The target, a bacterial acetyltransferase family protein: MWSLLESFYNEGHVVRAIYLDEEAVGFFMWVHEGRDKVSIWRFMVDAKHQNKGIGRVALKLAIEEIKQAPNIKQIEICYNPTNPVAKPFYSQFGFEEVGLDEDGEDMLAIIEL

The starting design, an 87-residue minibinder: MRRIRLARWSFGKESRESNAKEFAELFERLFRSQGYEVTISFRIDSEGRVEFEFRGRREAEPEMQELAELLLKILPPGSSVKIVVEE

Backbone model:
Amino acid sequence: MWSLLESFYNEGHVVRAIYLDEEAVGFFMWVHEGRDKVSIWRFMVDAKHQNKGIGRVALKLAIEEIKQAPNIKQIEICYNPTNPVAKPFYSQFGFEEVGLDEDGEDMLAIIEL
Amino acid sequence: MRRIRLARWSFGKESRESNAKEFAELFERLFRSQGYEVTISFRIDSEGRVEFEFRGRREAEPEMQELAELLLKILPPGSSVKIVVEE
């Protein structure tokens, strides 16, 4: 029982390195939730490479990859609601805020596909 | 021109050591970017299990725990992550 549940959960997660040429500069982690939703749990770029458009291109690529699964209807991301750059950044991709998470700590935003 | 791409991180037998090293170096930099001094080391045992160790101060412990939980989902079965909180 436990082993089967652990295997199912692990099969639903995706980790991707972000490369700039041959250098790893960041990463994504996203999780498939049920049949039709992907939630991006982590998206980080090394500060040395921030402000160079890398995050914008990387997120575009992640969304394009997620969309290749034809059954996905939502992409969700969360971010710290006090981060002043997060809302304008994610809204450029079509993410719309839907409210805080259950713990009241993170803002949730979604793209409807 | 410089190219941005996404790639799968794998700990398969032939790439296990090089990818573990790359992971450790990248995440040390990512932690430092967030203001955390975290040291990440690893070893690979004779059966191919990867043992990571995250060392950092108390302030970094929640972030180290989150990363450890996620990393265990992609490591070979039987692998581990140890967290050491330093004063």
């Amino acid at each position: 029982m436990w082993s089967l549940l652990e295997s199912f959960y692990n099969e639903g997660h995706v980790v991707r390195a972000i490369y700039l040429d041959e250098e790893a500069v960041g990463f994504f982690m996203w999780v498939h939730e049920g049949r039709d939703k992907v939630s991006i749990w982590r998206f980080m770029v090394d500060a040395k490479h921030q402000n160079k458009g890398i995050g914008r291109v990387a997120l575009k690529l992640a969304i394009e990859e997620i969309k290749q699964a034809p059954n996905i209807k939502q992409i969700e991301i969360c971010y710290n609601p006090t981060n002043p750059v997060a809302k304008p950044f994610y809204s450029q991709f079509g993410f719309e805020e839907v409210g805080l998470d259950e713990d009241g700590e993170d803002m949730l935003a979604i793209i409807e596909l | 021109m410089r190219r941005i791409r996404l790639a799968r991180w794998s700990f398969g037998k032939e790439s296990r050591e090089s990818n573990a090293k790359e992971f450790a170096e990248l995440f040390e930099r990512l932690f430092r970017s967030q203001g955390y001094e975290v040291t990440i080391s690893f070893r690979i045992d004779s059966e191919g299990r990867v043992e990571f160790e995250f060392r950092g101060r108390r302030e970094a412990e929640p972030e180290m725990q989150e990363l450890a939980e996620l990393l265990l989902k992609i490591l070979p079965p039987g692998s581990s992550v140890k967290i050491v909180v330093e004063e």

The site centred on the target's β-sheet. The binder's first strand paired with the backbone of target A17 and Y19 and reached side chains toward the target helix bearing I54, V57 and L61. Its first helix lay across target A24 to F27 and M44 to A47, while its second met target H13, M29 and R42. All structures and binding outcomes here were computed, not measured in the lab.

Each trial altered the baseline, meaning the best design so far. The first made the substitution L70I in the binder's second helix, where leucine had rested against target M29. The predicted binding outcome, relative to the starting design, was a gain. Isoleucine kept that contact and added target F27 and R42, suggesting that its branched shape fitted this stretch of sheet better. L70I entered the baseline.

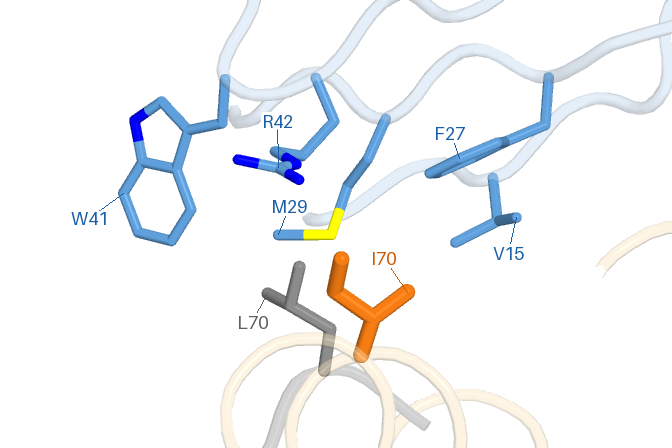
L70I beside target F27, M29 and R42, with the old side chain gray, the new one orange and target residues blue. The close-ups each come from a single predicted structure, whose polar contacts are dashed; the text follows the consensus of the predictions, so the two can differ.

Trial 2 combined R2Y, R5Y and L30K. The arginines had formed salt bridges with target D21 and E22 respectively, and binder L30 had covered target F27, M44, V45 and D46. For binding, the set was predicted to be severely detrimental, and it was dropped. The binder could no longer be placed reliably. Removing salt bridges and putting a charge on a largely nonpolar patch were both plausible causes.

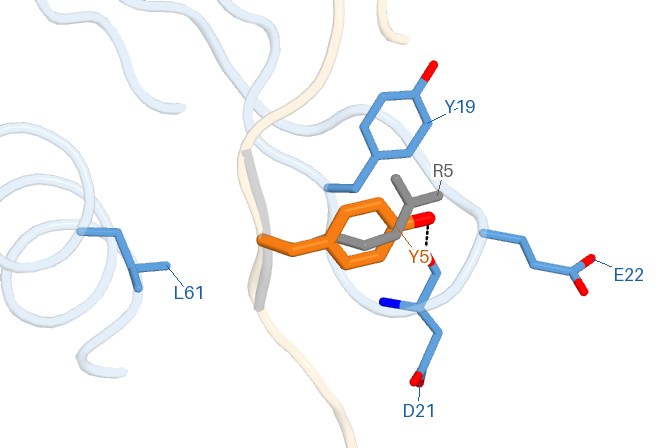
R5Y with target Y19, D21, E22 and L61.

Trial 3 tested S33F in the first helix, where serine had hydrogen-bonded to target D46 and the backbone of A47. This made for a worse binder in the prediction and was not kept. Phenylalanine lay against target A47 and Q50 without those bonds, and binder L30 lost touch with target V45. The bulky ring may have disturbed the seating of the helix.

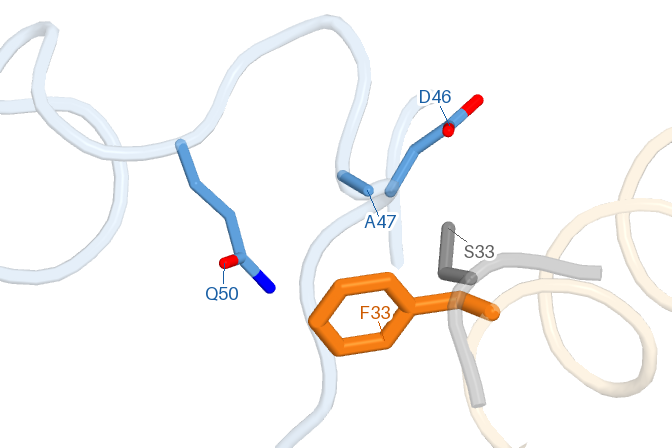
S33F with target D46, A47 and Q50.

Trial 4 introduced L26K, E63R and K73M. Binder L26 had lain over target A24 to G26, E63 had paired with target R42, and K73 had touched target H13. The computed result was a large loss against the baseline, which stood. No dependable binding geometry emerged. Lysine on a close-packed surface, or arginine facing another arginine, could have explained it, but the effects were not separated.

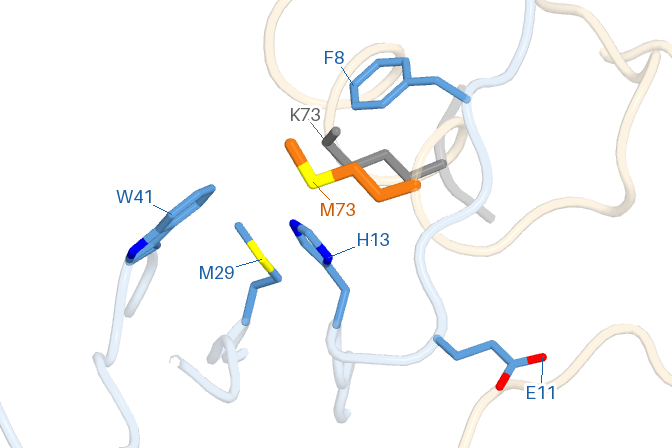
K73M with target F8, E11, H13, M29 and W41.

In trial 5, E66I replaced a second-helix glutamate that had formed a salt bridge with target R42. The substitution was modelled as neutral for binding and was not adopted. Isoleucine leaned on the same arginine, and binder I4 picked up target A58. Nonpolar contact may have compensated for the missing charge pair.

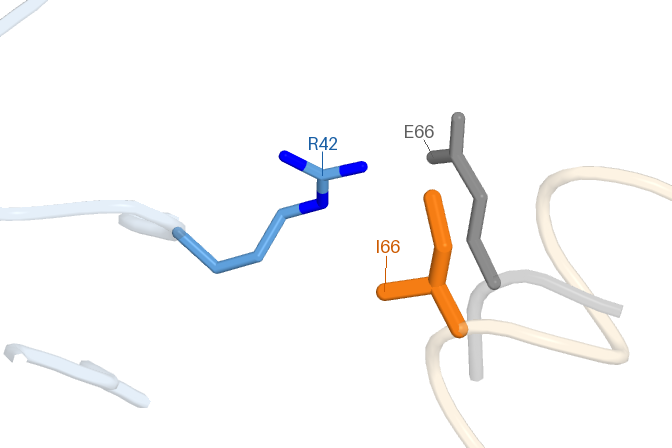
E66I with target R42.

Trial 6 made L6E in the first strand, where leucine had sat among target I18, F28, L61 and A62. The predicted binder was far worse, with no trustworthy placement, and leucine stayed. Because this substitution came alone, the loss belonged to position 6. The likely reason was the cost of burying a carboxylate in the hydrophobic pocket between the target's sheet and helix.

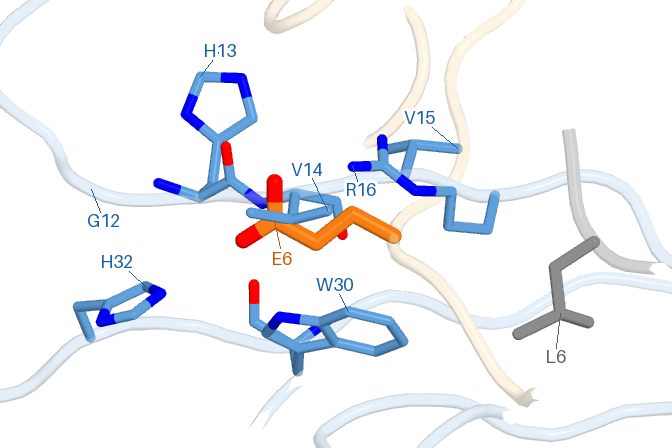
L6E, overlaid on the earlier design's pose, with target residues including H13, V15, R16 and W30.

Trial 7 brought together R8W, S33V and E66Q. Binder R8 had only grazed target V15 and R16, S33 had bonded to target D46 and A47, and E66 had paired with target R42. Compared with the baseline, the expected outcome was a heavy loss, and the set was discarded. The complex was too uncertain to read contacts from. Since position 66 had tolerated losing its charge, suspicion fell more on the other two substitutions.

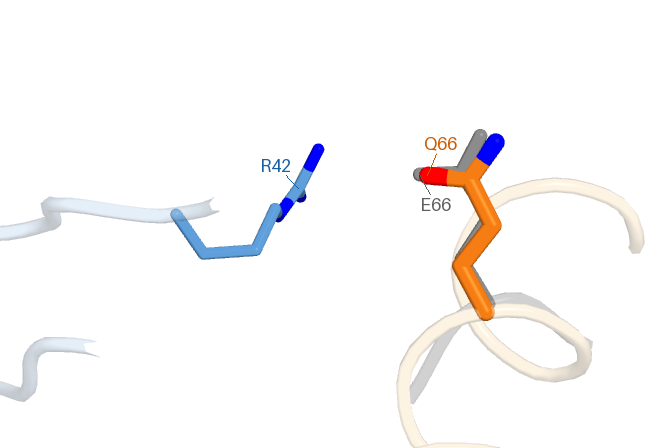
E66Q, overlaid on the earlier design's pose, with target R42.

Trial 8 shortened a first-strand side chain with I4V, where isoleucine had contacted target I54 and V57. Its computed effect on binding was neutral, so the baseline kept isoleucine. Valine held both contacts and also met target A58, which suggested that the extra carbon was dispensable.

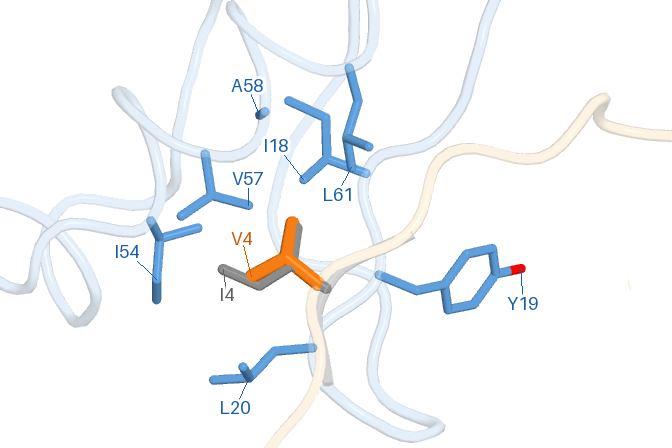
I4V with target residues including I54, V57 and A58.

Trial 9 changed the same strand with I4L, L6S and A7Y. Binder I4 had faced the target helix, L6 had filled the adjacent pocket, and A7 had paired with the backbone of target A17 while touching Y19. Together they made for a much poorer predicted binder, and none was retained. No reliable pose was found. Serine in the hydrophobic pocket would have echoed trial 6, although crowding by tyrosine was also possible.

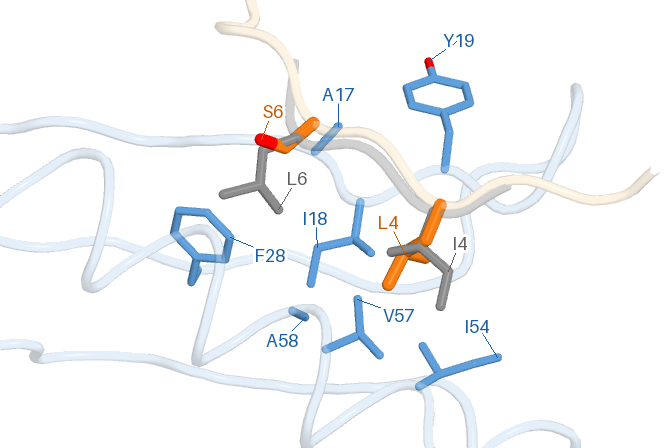
I4L and L6S with target residues including I18, F28, I54 and V57.

Trial 10 combined R3E, I4V, L67M and P77E. Binder R3 had bonded through its backbone to target D21, and I4 had touched target I54 and V57, while L67 and P77 had no consistent partner. The modelled outcome was a gain in binding, and all four joined the baseline. Binder E3 preserved the backbone bonds, V4 added target A58, E77 stayed off the interface, and W9 lost target V15. Binder M67 newly reached target F27 and M44. A flexible nonpolar chain extending the hydrophobic contact was an attractive explanation, but L67M was never tested alone.

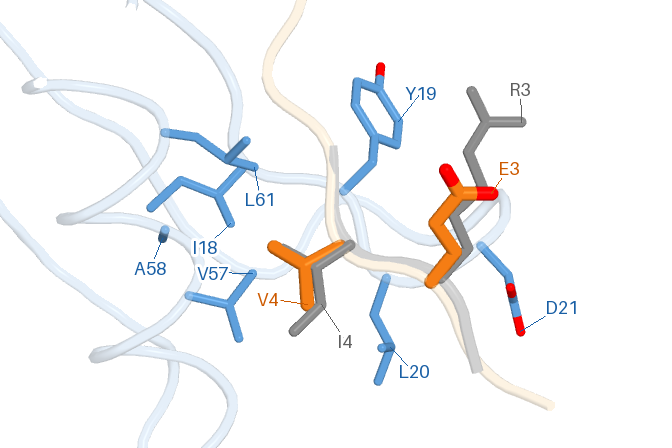
I4V and R3E with target residues including L20, D21, V57 and A58.

Trial 11 tried E3R, W9I, Q34F and M67I. Binder E3 had bonded to target D21, W9 had touched target A17, and both Q34 and M67 had met target M44, with M67 also on target F27. The combination was predicted to be detrimental to binding and was set aside. Binder R3 kept the backbone bonds, I9 touched target R16 and A17, and F34 stayed on target M44, but I67 reached only target F27. Shorter reach at 67 or removal of the tryptophan ring may have mattered.

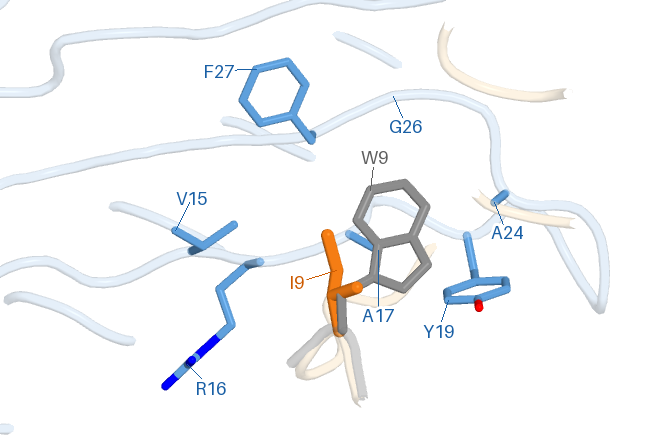
W9I with target residues including V15, R16, A17 and F27.

Trial 12 altered the second helix with E66S, I70M and I74Y. Binder E66 had paired with target R42, I70 had covered target F27 and M29, and I74 had met target V15. The result was a far weaker binder by prediction, leaving the baseline unchanged. Methionine and tyrosine kept their predecessors' partners and serine hydrogen-bonded to target R42, but binder E63 also lost its salt bridge there. Losing both charge pairs may have cost more than losing one, though the larger side chains could also have fitted poorly.

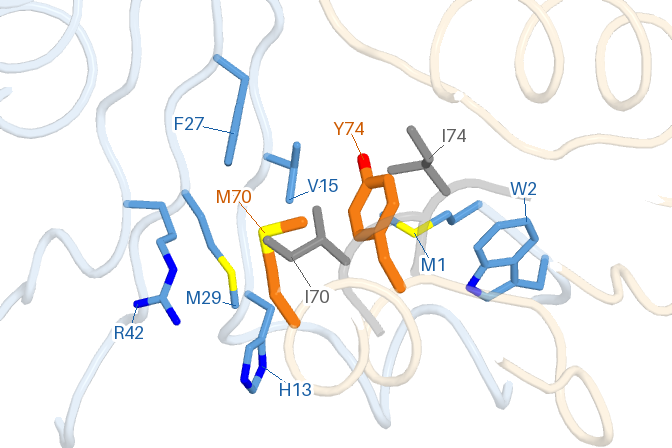
I70M and I74Y with target residues including V15, F27, M29 and R42.

Trial 13 made R2K, R8D and F27V. Binder R2 had touched target L20 and formed a salt bridge with D21, R8 had sat near the like charge of target R16, and binder F27 had rested on the target's own F27. Predicted binding showed a large loss, and the set was rejected. Binder D8 gained a salt bridge with target R16, but K2 lacked the one to D21, V27 made no lasting contact, and Q34 and M67 both left target M44. The binder's aromatic ring may have supported the surrounding hydrophobic cluster.

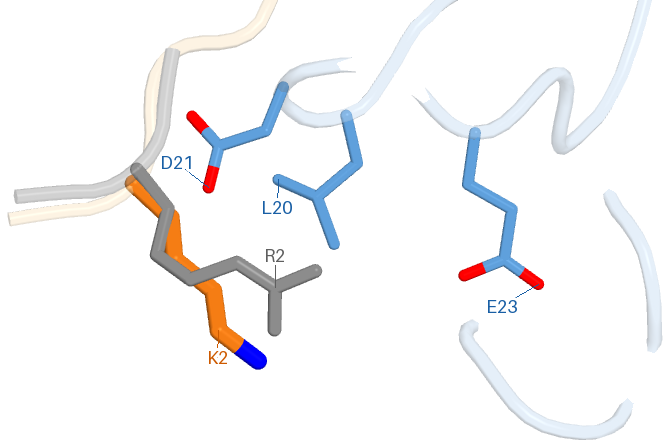
R2K with target L20, D21 and E23.

Trial 14 combined S33G, E51H and E61L. In this baseline, binder S33 had touched target A47 and bonded to its backbone, while E51 and E61 had no regular contact with the target. For binding, the set was computed to be beneficial, and it became the baseline. None of the new residues engaged the target steadily. Elsewhere, binder W9 regained target V15, E66 settled against target R42, and R29 came near the like charge of target K48. These contacts did not clearly explain the gain.

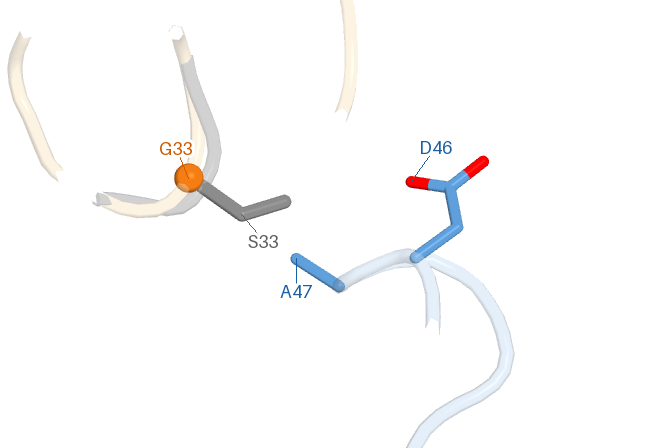
S33G with target D46 and A47.

Trial 15 introduced W9F, L26Q, F27M and I74S. Binder W9 had spanned target V15, A17 and F27, L26 had covered target A24 to G26, and binder F27 and I74 had met target F27 and V15 respectively. This made for a much worse modelled binder, which was not pursued. Its position on the target was unresolved. Shrinking or making polar so many hydrophobic side chains probably removed too much packing.

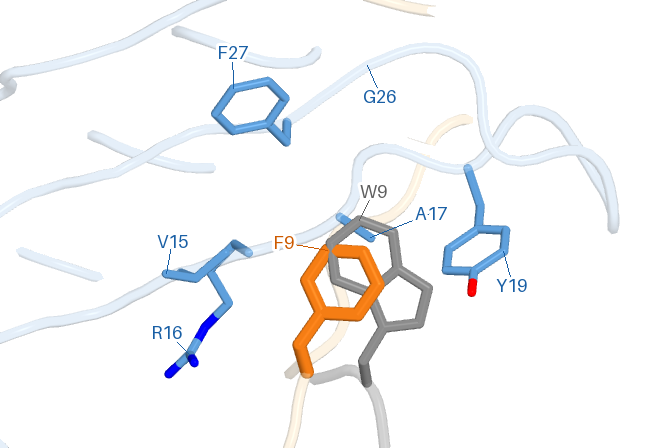
W9F with target residues including V15, A17, Y19 and F27.

Trial 16 tested E3D, E22S, R29L and E63D. Binder E3 had bonded to target D21 and binder E22 to target Y19, while R29 and E63 had formed salt bridges with target D46 and R42 respectively. The expected binding outcome was a steep loss, and the baseline held. Binder D3 kept the backbone bonds, but S22 and D63 lost steady contact, L29 only brushed target D46, and Q34 left target M44. The shorter replacements apparently lacked the reach or charge to sustain these polar links.

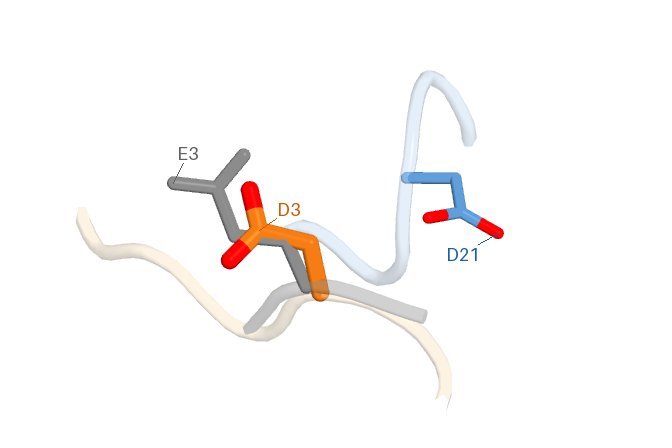
E3D with target D21.

The best design overall came from trial 14 and carried R3E, I4V, S33G, E51H, E61L, L67M, L70I and P77E. It was predicted to bind far better than the starting design, with a confidently modelled interface.

Its sequence: MREVRLARWSFGKESRESNAKEFAELFERLFRGQGYEVTISFRIDSEGRVHFEFRGRREALPEMQEMAEILLKILPEGSSVKIVVEE

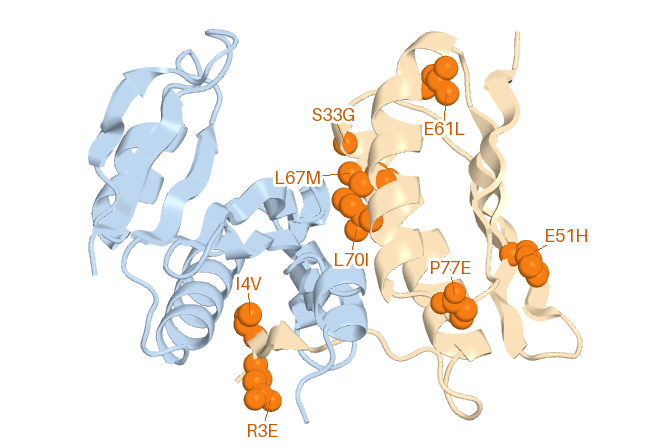
The final complex, with the target pale blue, the binder pale orange and side chains that differ from the start as orange spheres.

The predictions favored a binder strand paired with target A17 and Y19, carrying leucine at 6 for the pocket formed by target I18, F28, L61 and A62, and either valine or isoleucine at 4. They also favored hydrophobic cover over target V15, A24 to F27, M29 and M44, supplied by binder W9, L26, F27, L30, M67, I70 and I74. Within that group, only the preference for isoleucine at 70 was isolated by a single substitution.

Around this core, the favored designs kept long charged side chains: binder R2 for target D21, E22 for target Y19, R29 for target D46, and E63 for target R42, where the additional charge of binder E66 was dispensable on its own. The predictions argued directly against a negative charge at binder position 6 and a bulky ring at 33, where serine or glycine was accommodated. On the weaker evidence of combined substitutions, they also argued against making the hydrophobic contacts smaller or polar, and against stripping several peripheral charge pairs at once.